Mutating a minibinder against a Terrabacteria phosphatase-domain protein

The target is a tyrosine specific protein phosphatases domain-containing protein from the Terrabacteria group.

Target sequence: MAAHGCAIANSYWVLPGRFLAGRYPCSVDEDEACGRLRWLLEQGIDFLIDLTEAGEAGLVPYTALLSKEAAGVRREVSHTRLSIPDMCTPSPRQMRRILDKLDEALQLGRTVYLHCYGGIGRTGTVVGCYLVRHGMSGPQAIAQIAQWRSLTPDGWKPSPETRPQTDLVLRWAQLD

Starting binder sequence: SDFEHQKEMLKIAFKSDDITPEQAATLRRNASKYIIENPPSLEEVKELLDLAEKIVEKVEKRLQ

In silico complex, binder last:
């Protein structure tokens, strides 16, 4: 995505115009939250995969605001929670379920936003396994994420965030 | 630890044969930024920077 096309810090296009990955799109400031959600809709996002747990870290739910913003522009938008506990690694079965839902949404022509809280750990794990499912080696997938994230404020931090998360990406070709 | 995770990410890239020159440059830059943001011991700085340089060198040899 070109220059200032990203209103959500730590987000990046995995498939330009089709699959965006990043951080939680809401904040305690409702005007800021509305602006970010509107920006997502303007990018064509109509399917959100939410990796956070309900109530995690006191996060303000955004689904009501998202529905209001979508109705305001006559768009339908779907939100699906496929939670992974923060700093944890999903089981291979859980990862397959997430990747299958992601592939299904993309195949049906949806434009997807995949997010966790920070956009680094859980999001990076899912993106990494997605890339491996679709032909990259684990090391390639990890380097590709670093390259995409290099333009974000926290791009120097490893993604995925933990050793177990990284190991899942590295092993995914055998586990998928 | 944060240092061990940073080192492991570089080792993963070093063992791979399909890292691009842009990806290698990104990894070297990221190692430098990590050092600035979370200054490790002098020995740890040397380890990370040596490994980052080896990645760049490996990619350069592959492409000539």
């Amino acid at each position: 995505m070109a220059a200032h096309g990203c209103a959500i810090a730590n987000s990046y296009w995995v498939l330009p115009g089709r699959f965006l990955a990043g951080r939680y799109p809401c904040s305690v400031d409702e005007d800021e939250a509305c602006g970010r959600l509107r920006w997502l809709l303007e990018q064509g996002i109509d399917f959100l995969i939410d990796l956070t747990e309900a109530g995690e870290a006191g996060l303000v739910p955004y689904t009501a605001l998202l529905s209001k913003e979508a109705a305001g522009v006559r768009r339908e938008v779907s939100h699906t929670r496929l939670s992974i506990p923060d700093m944890c690694t999903p089981s291979p079965r859980q990862m397959r379920r997430i990747l299958d839902k992601l592939d299904e949404a993309l195949q049906l022509g949806r434009t997807v936003y995949l997010h966790c809280y920070g956009g680094i750990g859980r999001t990076g794990t899912v993106v990494g396994c997605y890339l491996v499912r679709h032909g990259m080696s684990g090391p390639q997938a990890i380097a590709q994420i670093a390259q995409w994230r290099s333009l974000t404020p926290d791009g120097w931090k490893p993604s995925p965030e933990t050793r177990p998360q990284t190991d899942l990406v590295l092993r995914w070709a055998q586990l998928d | 630890s944060d240092f061990e995770h940073q080192k492991e990410m570089l080792k993963i890239a070093f063992k791979s044969d399909d890292i691009t020159p842009e990806q290698a440059a990104t990894l070297r830059r990221n190692a430098s930024k990590y050092i600035i943001e979370n200054p490790p011991s002098l020995e740890e700085v040397k380890e990370l920077l040596d490994l980052a340089e080896k990645i760049v060198e490996k990619v350069e040899k592959r492409l000539q």

All the structures and binding outcomes here are computed predictions, not measurements.

The first design makes the mutation H5->Y in the binder's first helix, and it scores far above the starting sequence. The histidine lies against the target's P158, E161 and T162 and hydrogen bonds to the backbone of P160 and E161. Tyrosine stays against the same residues and reaches R163 as well, with hydrogen bonds to T166 and the backbone of P160 and T162. Elsewhere, the backbone of binder D18 gains a hydrogen bond to target Q140, while binder M9 loses touch with target I142. The larger ring probably fits this stretch of loop better. This design becomes the running best.

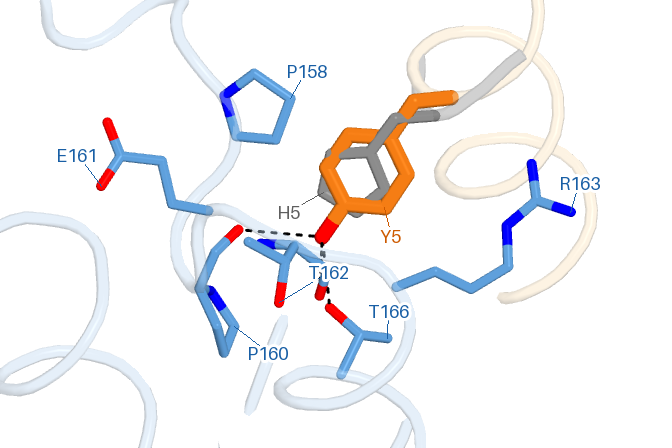
H5->Y beside target P158, P160, E161, T162, R163 and T166, with the old side chain in gray, the new one in orange and the target's residues in blue. These views use one predicted model apiece and draw its polar contacts as dashes; the text counts only contacts that most of the models share.

One turn along the helix, E8->Q is predicted to be damaging. The glutamate forms a salt bridge with the target's R163, though it also sits near the negative charge of D167. Glutamine remains against R163 but gives up both the attraction and the repulsion, and binder Y5 picks up contact with target P160. Losing the salt bridge with so little in return may be the cost. E8 stays.

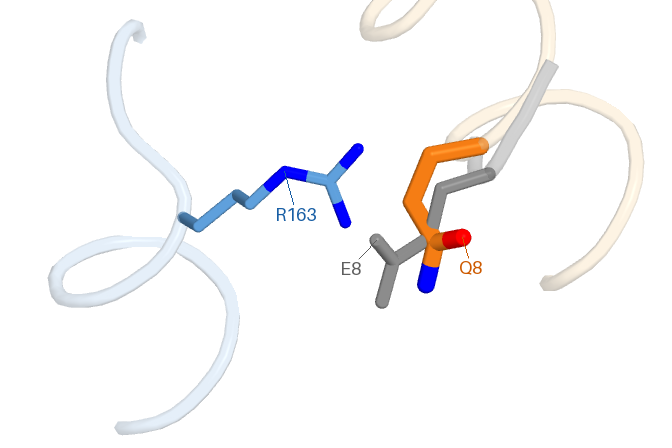
E8->Q next to target R163.

In the binder's second helix, K33->Y scores far below the running best. The lysine rests against the target's W156, where its long, flexible chain can follow the face of the ring. With tyrosine, the binder cannot be placed reliably on the target, so there are no new contacts to compare. A stiff ring may not fit where lysine does, and the mutation is dropped.

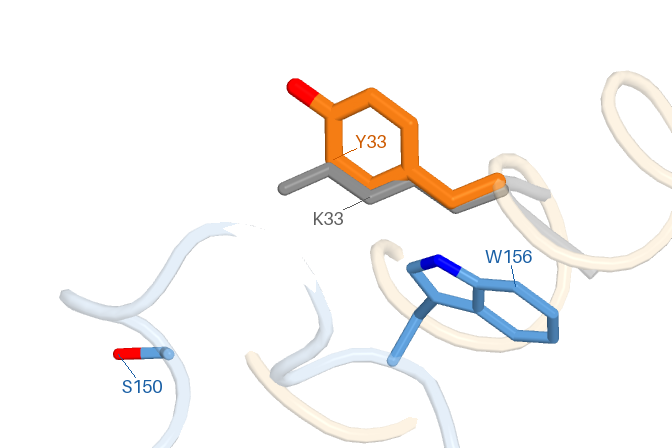
K33->Y with target S150 and W156.

Also in the second helix, L27->M is strongly inferior by the score. Leucine only grazes the target's A146, whereas methionine settles against A143. Binder Q23 gains a hydrogen bond to target Q147, and binder E8 loses its salt bridge to R163. These changes do not clearly explain so large a drop, though the branched leucine may help set how the helices sit. L27 is kept.

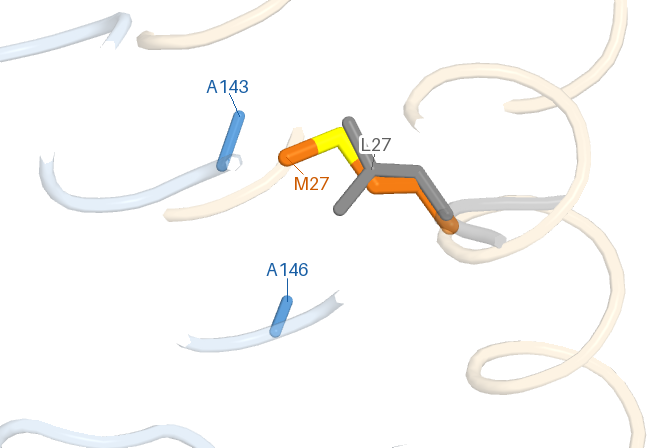
L27->M near target A143 and A146.

The mutation Q23->E is predicted to destabilize the complex severely. This second-helix glutamine lies against the target's A143 and Q147 and hydrogen bonds to Q144, while the glutamate version yields no trustworthy binding arrangement. Glutamate has nearly the same shape, but it cannot donate a hydrogen bond and its charge is costly to shield from water. Either could matter on this uncharged patch, so Q23 remains.

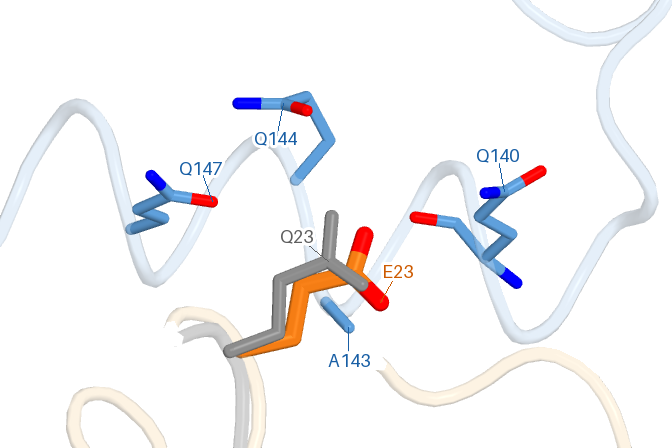
Q23->E laid onto the earlier design's pose, with target Q140, A143, Q144 and Q147.

Back in the first helix, E8->W scores above the running best. The salt bridge to the target's R163 goes, as does the repulsion from D167, and the tryptophan spreads across R163, T166, D167 and L170. Glutamine also gave up the salt bridge, but covered no new target residue. The likely lesson is that a broad ring, lying on the arginine and reaching the hydrophobic leucine, more than repays the lost charge pair. W8 joins Y5 in the running best.

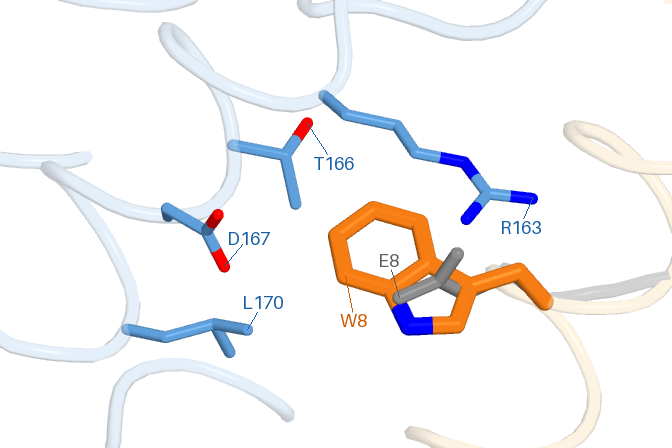
E8->W against target R163, T166, D167 and L170.

At the start of the first helix, D2->P is predicted to be damaging. Neither residue makes lasting contact with the target, so the interface offers no explanation. Aspartate often stabilizes the beginning of a helix, and that support may be missed. The running best keeps D2.

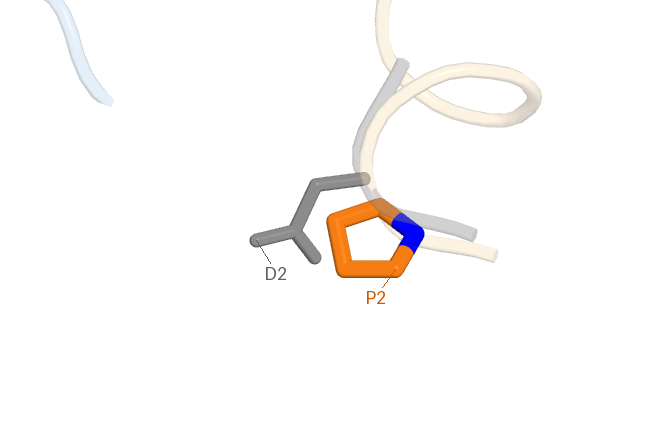
D2->P, with no target residue close enough to be drawn.

The design with L27->E falls far below the running best in score. Leucine has only its slight contact with the target's A146, and glutamate leaves the binder's position uncertain. Since both a greasy and a charged replacement do badly, leucine's particular shape may matter, perhaps within the binder's own fold. It stays in place.

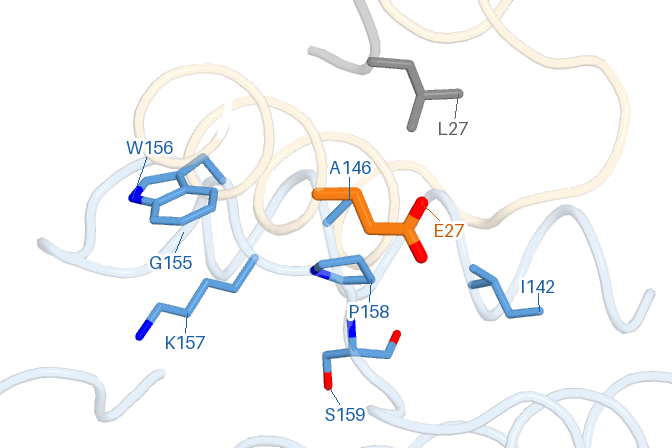
L27->E laid onto the earlier design's pose, with target I142, A146 and the loop from G155 to S159.

Enlarging the ring at binder position 5 with Y5->W is predicted to be highly damaging. Tryptophan touches the target's P158, T162, R163 and T166, but loses tyrosine's contact with E161 and its hydrogen bonds. The neighbours shift too: binder Q6, W8 and M9 lose contact with target P158, D167 and T166, respectively. Further away, binder I19 meets target P139 and Q140, and binder Q23 bonds to target Q147. The double ring seems too bulky for the helix to seat as before, and Y5 is retained.

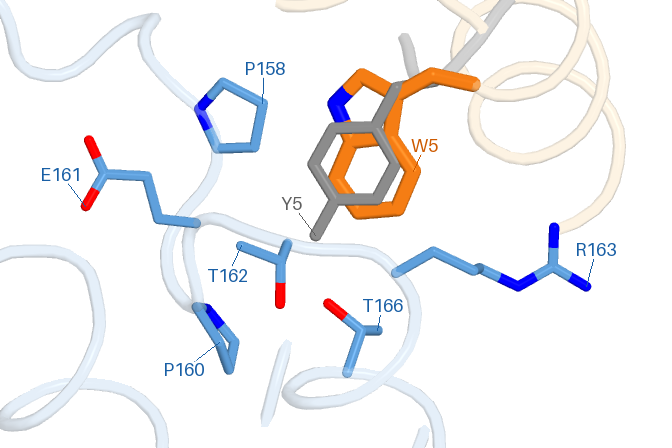
Y5->W among target P158, P160, E161, T162, R163 and T166.

With Y5->F, the design scores about level with the running best. Phenylalanine keeps the contacts with the target's P158, E161, T162 and R163 but makes none of tyrosine's hydrogen bonds, and binder Q6 slips off target P158. This suggests that the fit of a six-membered ring matters more here than those bonds do. With no clear gain, tyrosine stays.

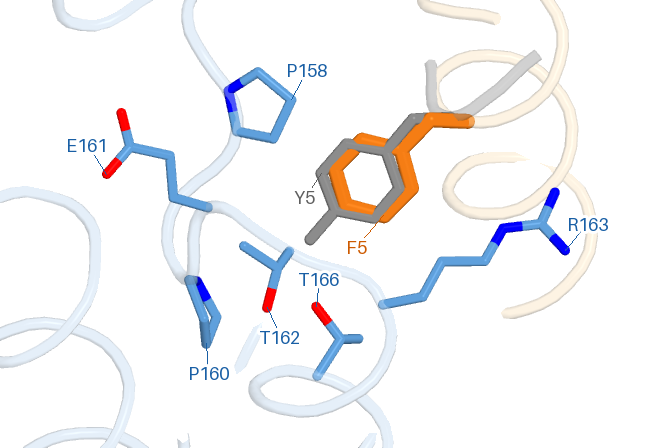
Y5->F among target P158, P160, E161, T162, R163 and T166.

Near the start of the second helix, E22->L is predicted to be tolerated, with little change either way. Glutamate and leucine both lean on the target's Q147. That contact appears indifferent to whether the side chain is charged or hydrophobic, and the running best keeps E22.

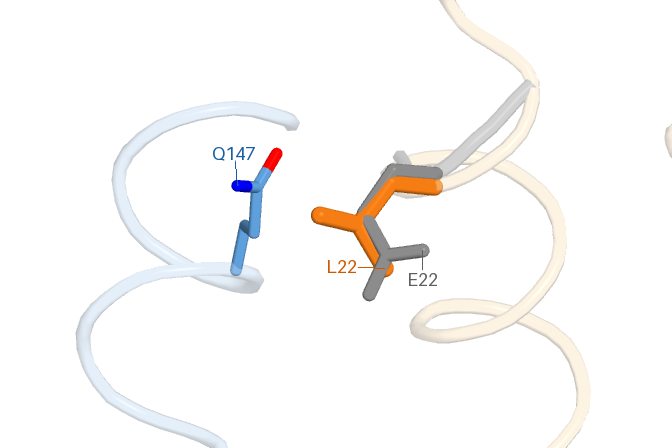
E22->L beside target Q147.

Further along that helix, N30->S is markedly inferior by the score. Asparagine lies against the target's W156, but the shorter serine only brushes G155, and binder T26 loses its contact with target A146. Serine probably lacks the reach to hold this part of the helix against the target's loop. The mutation is discarded.

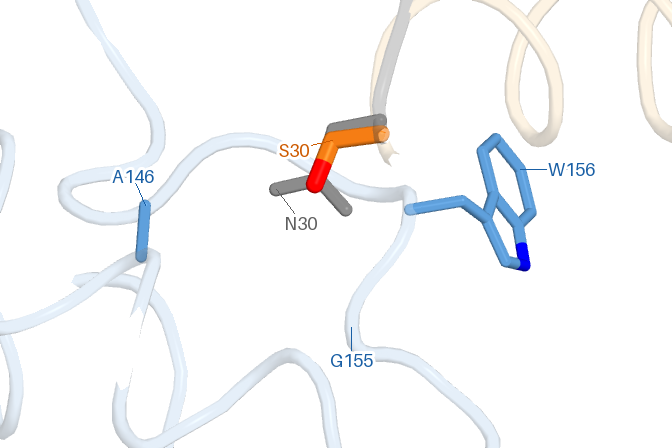
N30->S near target A146, G155 and W156.

One turn earlier, T26->E is predicted to destabilize the complex greatly. Threonine sits against the target's A146 and Q147, and with glutamate no dependable complex emerges. The helices approach closely here, which plausibly leaves little room for a longer, charged side chain. T26 remains for the next design.

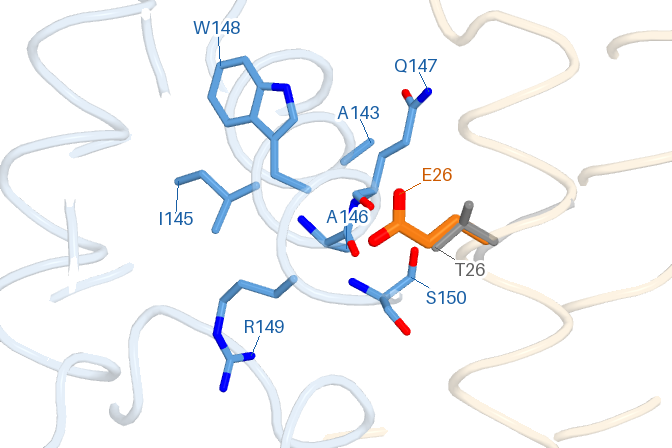
T26->E laid onto the earlier design's pose, with target A143 and I145 through S150.

In the loop between the binder's first two helices, D18->W scores far below the running best. Aspartate hydrogen bonds to the target's S137, lies against Q140 and also bonds to Q140 through its own backbone. The tryptophan version has no well-defined placement. A short hydrogen-bond acceptor seems suited to this spot at the start of a target helix, and a bulky ring cannot do the same job. D18 is kept.

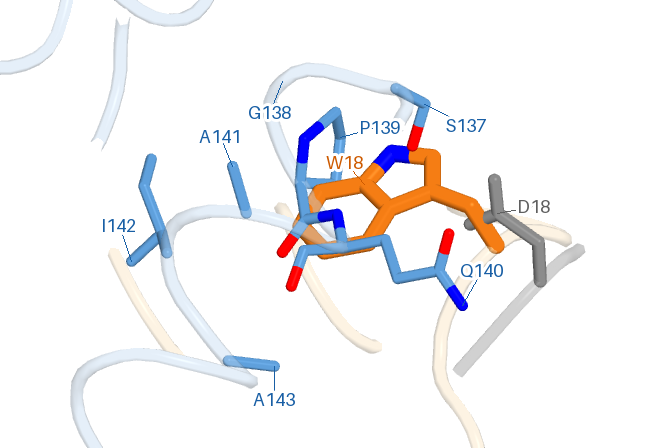
D18->W laid onto the earlier design's pose, with target S137 through A143.

The charge reversal K11->E, in the first helix, is predicted to be advantageous. Neither side chain contacts the target consistently, so direct contacts cannot account for the gain. Longer-range electrostatics or a steadier binder helix are possibilities. E11 is carried forward alongside Y5 and W8.

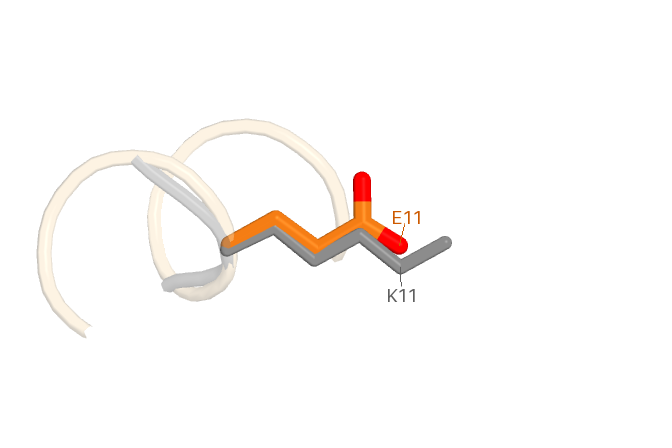
K11->E, with no target residue close enough to be drawn.

Made again with E11 present, Y5->F scores much the same as the running best. As before, phenylalanine covers the target's P158, E161, T162 and R163 without the hydrogen bonds to T166 and the loop backbone. The repeat supports the idea that the ring does most of the work. Y5 stays.

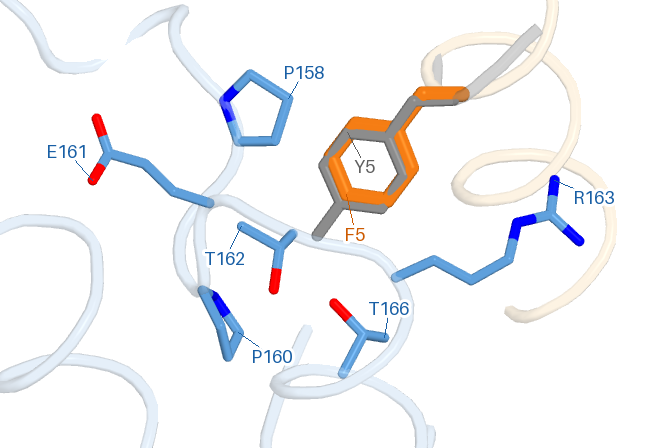
Y5->F in the E11 background, with target P158, P160, E161, T162, R163 and T166.

In the second helix, T26->A is superior by the score. Alanine keeps threonine's contact with the target's Q147 and gives up the one with A146. Around it, binder R29 gains a hydrogen bond to target S150, binder Q6 bonds to the backbone of target W156, and binder M9 regains target I142, although binder N30 leaves W156. A small, helix-friendly residue may let the binder settle more snugly, which also fits the poor result with glutamate. This design becomes the running best.

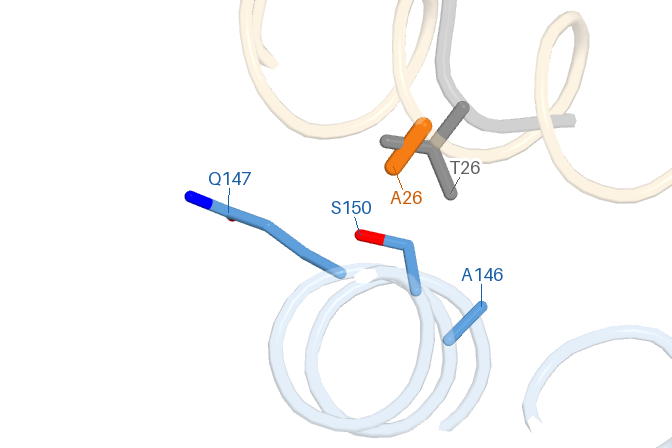
T26->A with target A146, Q147 and S150.

That is the best design overall. It carries H5->Y, E8->W, K11->E and T26->A, scores far above the start, and has a confidently predicted interface.

Final binder sequence: SDFEYQKWMLEIAFKSDDITPEQAAALRRNASKYIIENPPSLEEVKELLDLAEKIVEKVEKRLQ

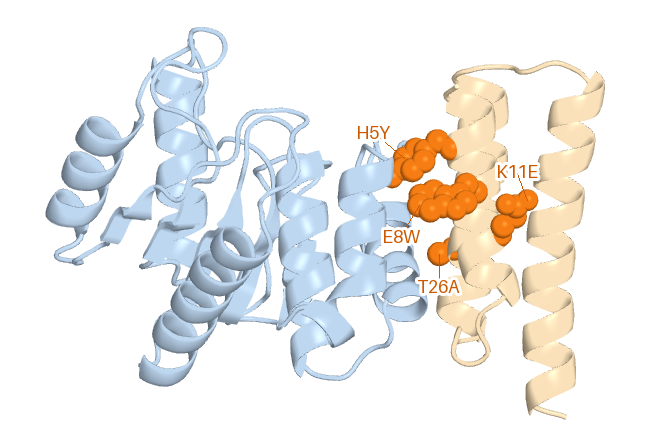
The whole final complex, with the target in pale blue, the binder in pale orange and the side chains that differ from the start as orange spheres.

On the binder's first helix, the predictions favor aromatic rings of the right size. Position 5 wants tyrosine or phenylalanine against the target's P158 and E161 to R163, and position 8 wants tryptophan across R163, T166 and L170. Binder M9 and I12, never mutated here, extend this hydrophobic face to the target's I142 and P139.

Along the loop and second helix, the predictions favor keeping particular polar side chains: D18 at the target's S137 and Q140, Q23 at Q144, N30 reaching the backbone of A146 and G155, and K33 lying on W156 while bonding to the backbone of T152 and P153. Binder Y34, E37 and N38 also surround that tryptophan. Position 26 does best small, position 27 as leucine, and position 22 accepts glutamate or leucine. Away from the interface, D2 and E11 are preferred.

The choices predicted to weaken binding, and so to be avoided, are glutamate at binder positions 23, 26 or 27, tryptophan at 5 or 18, tyrosine at 33, serine at 30, methionine at 27, glutamine at 8 and proline at 2.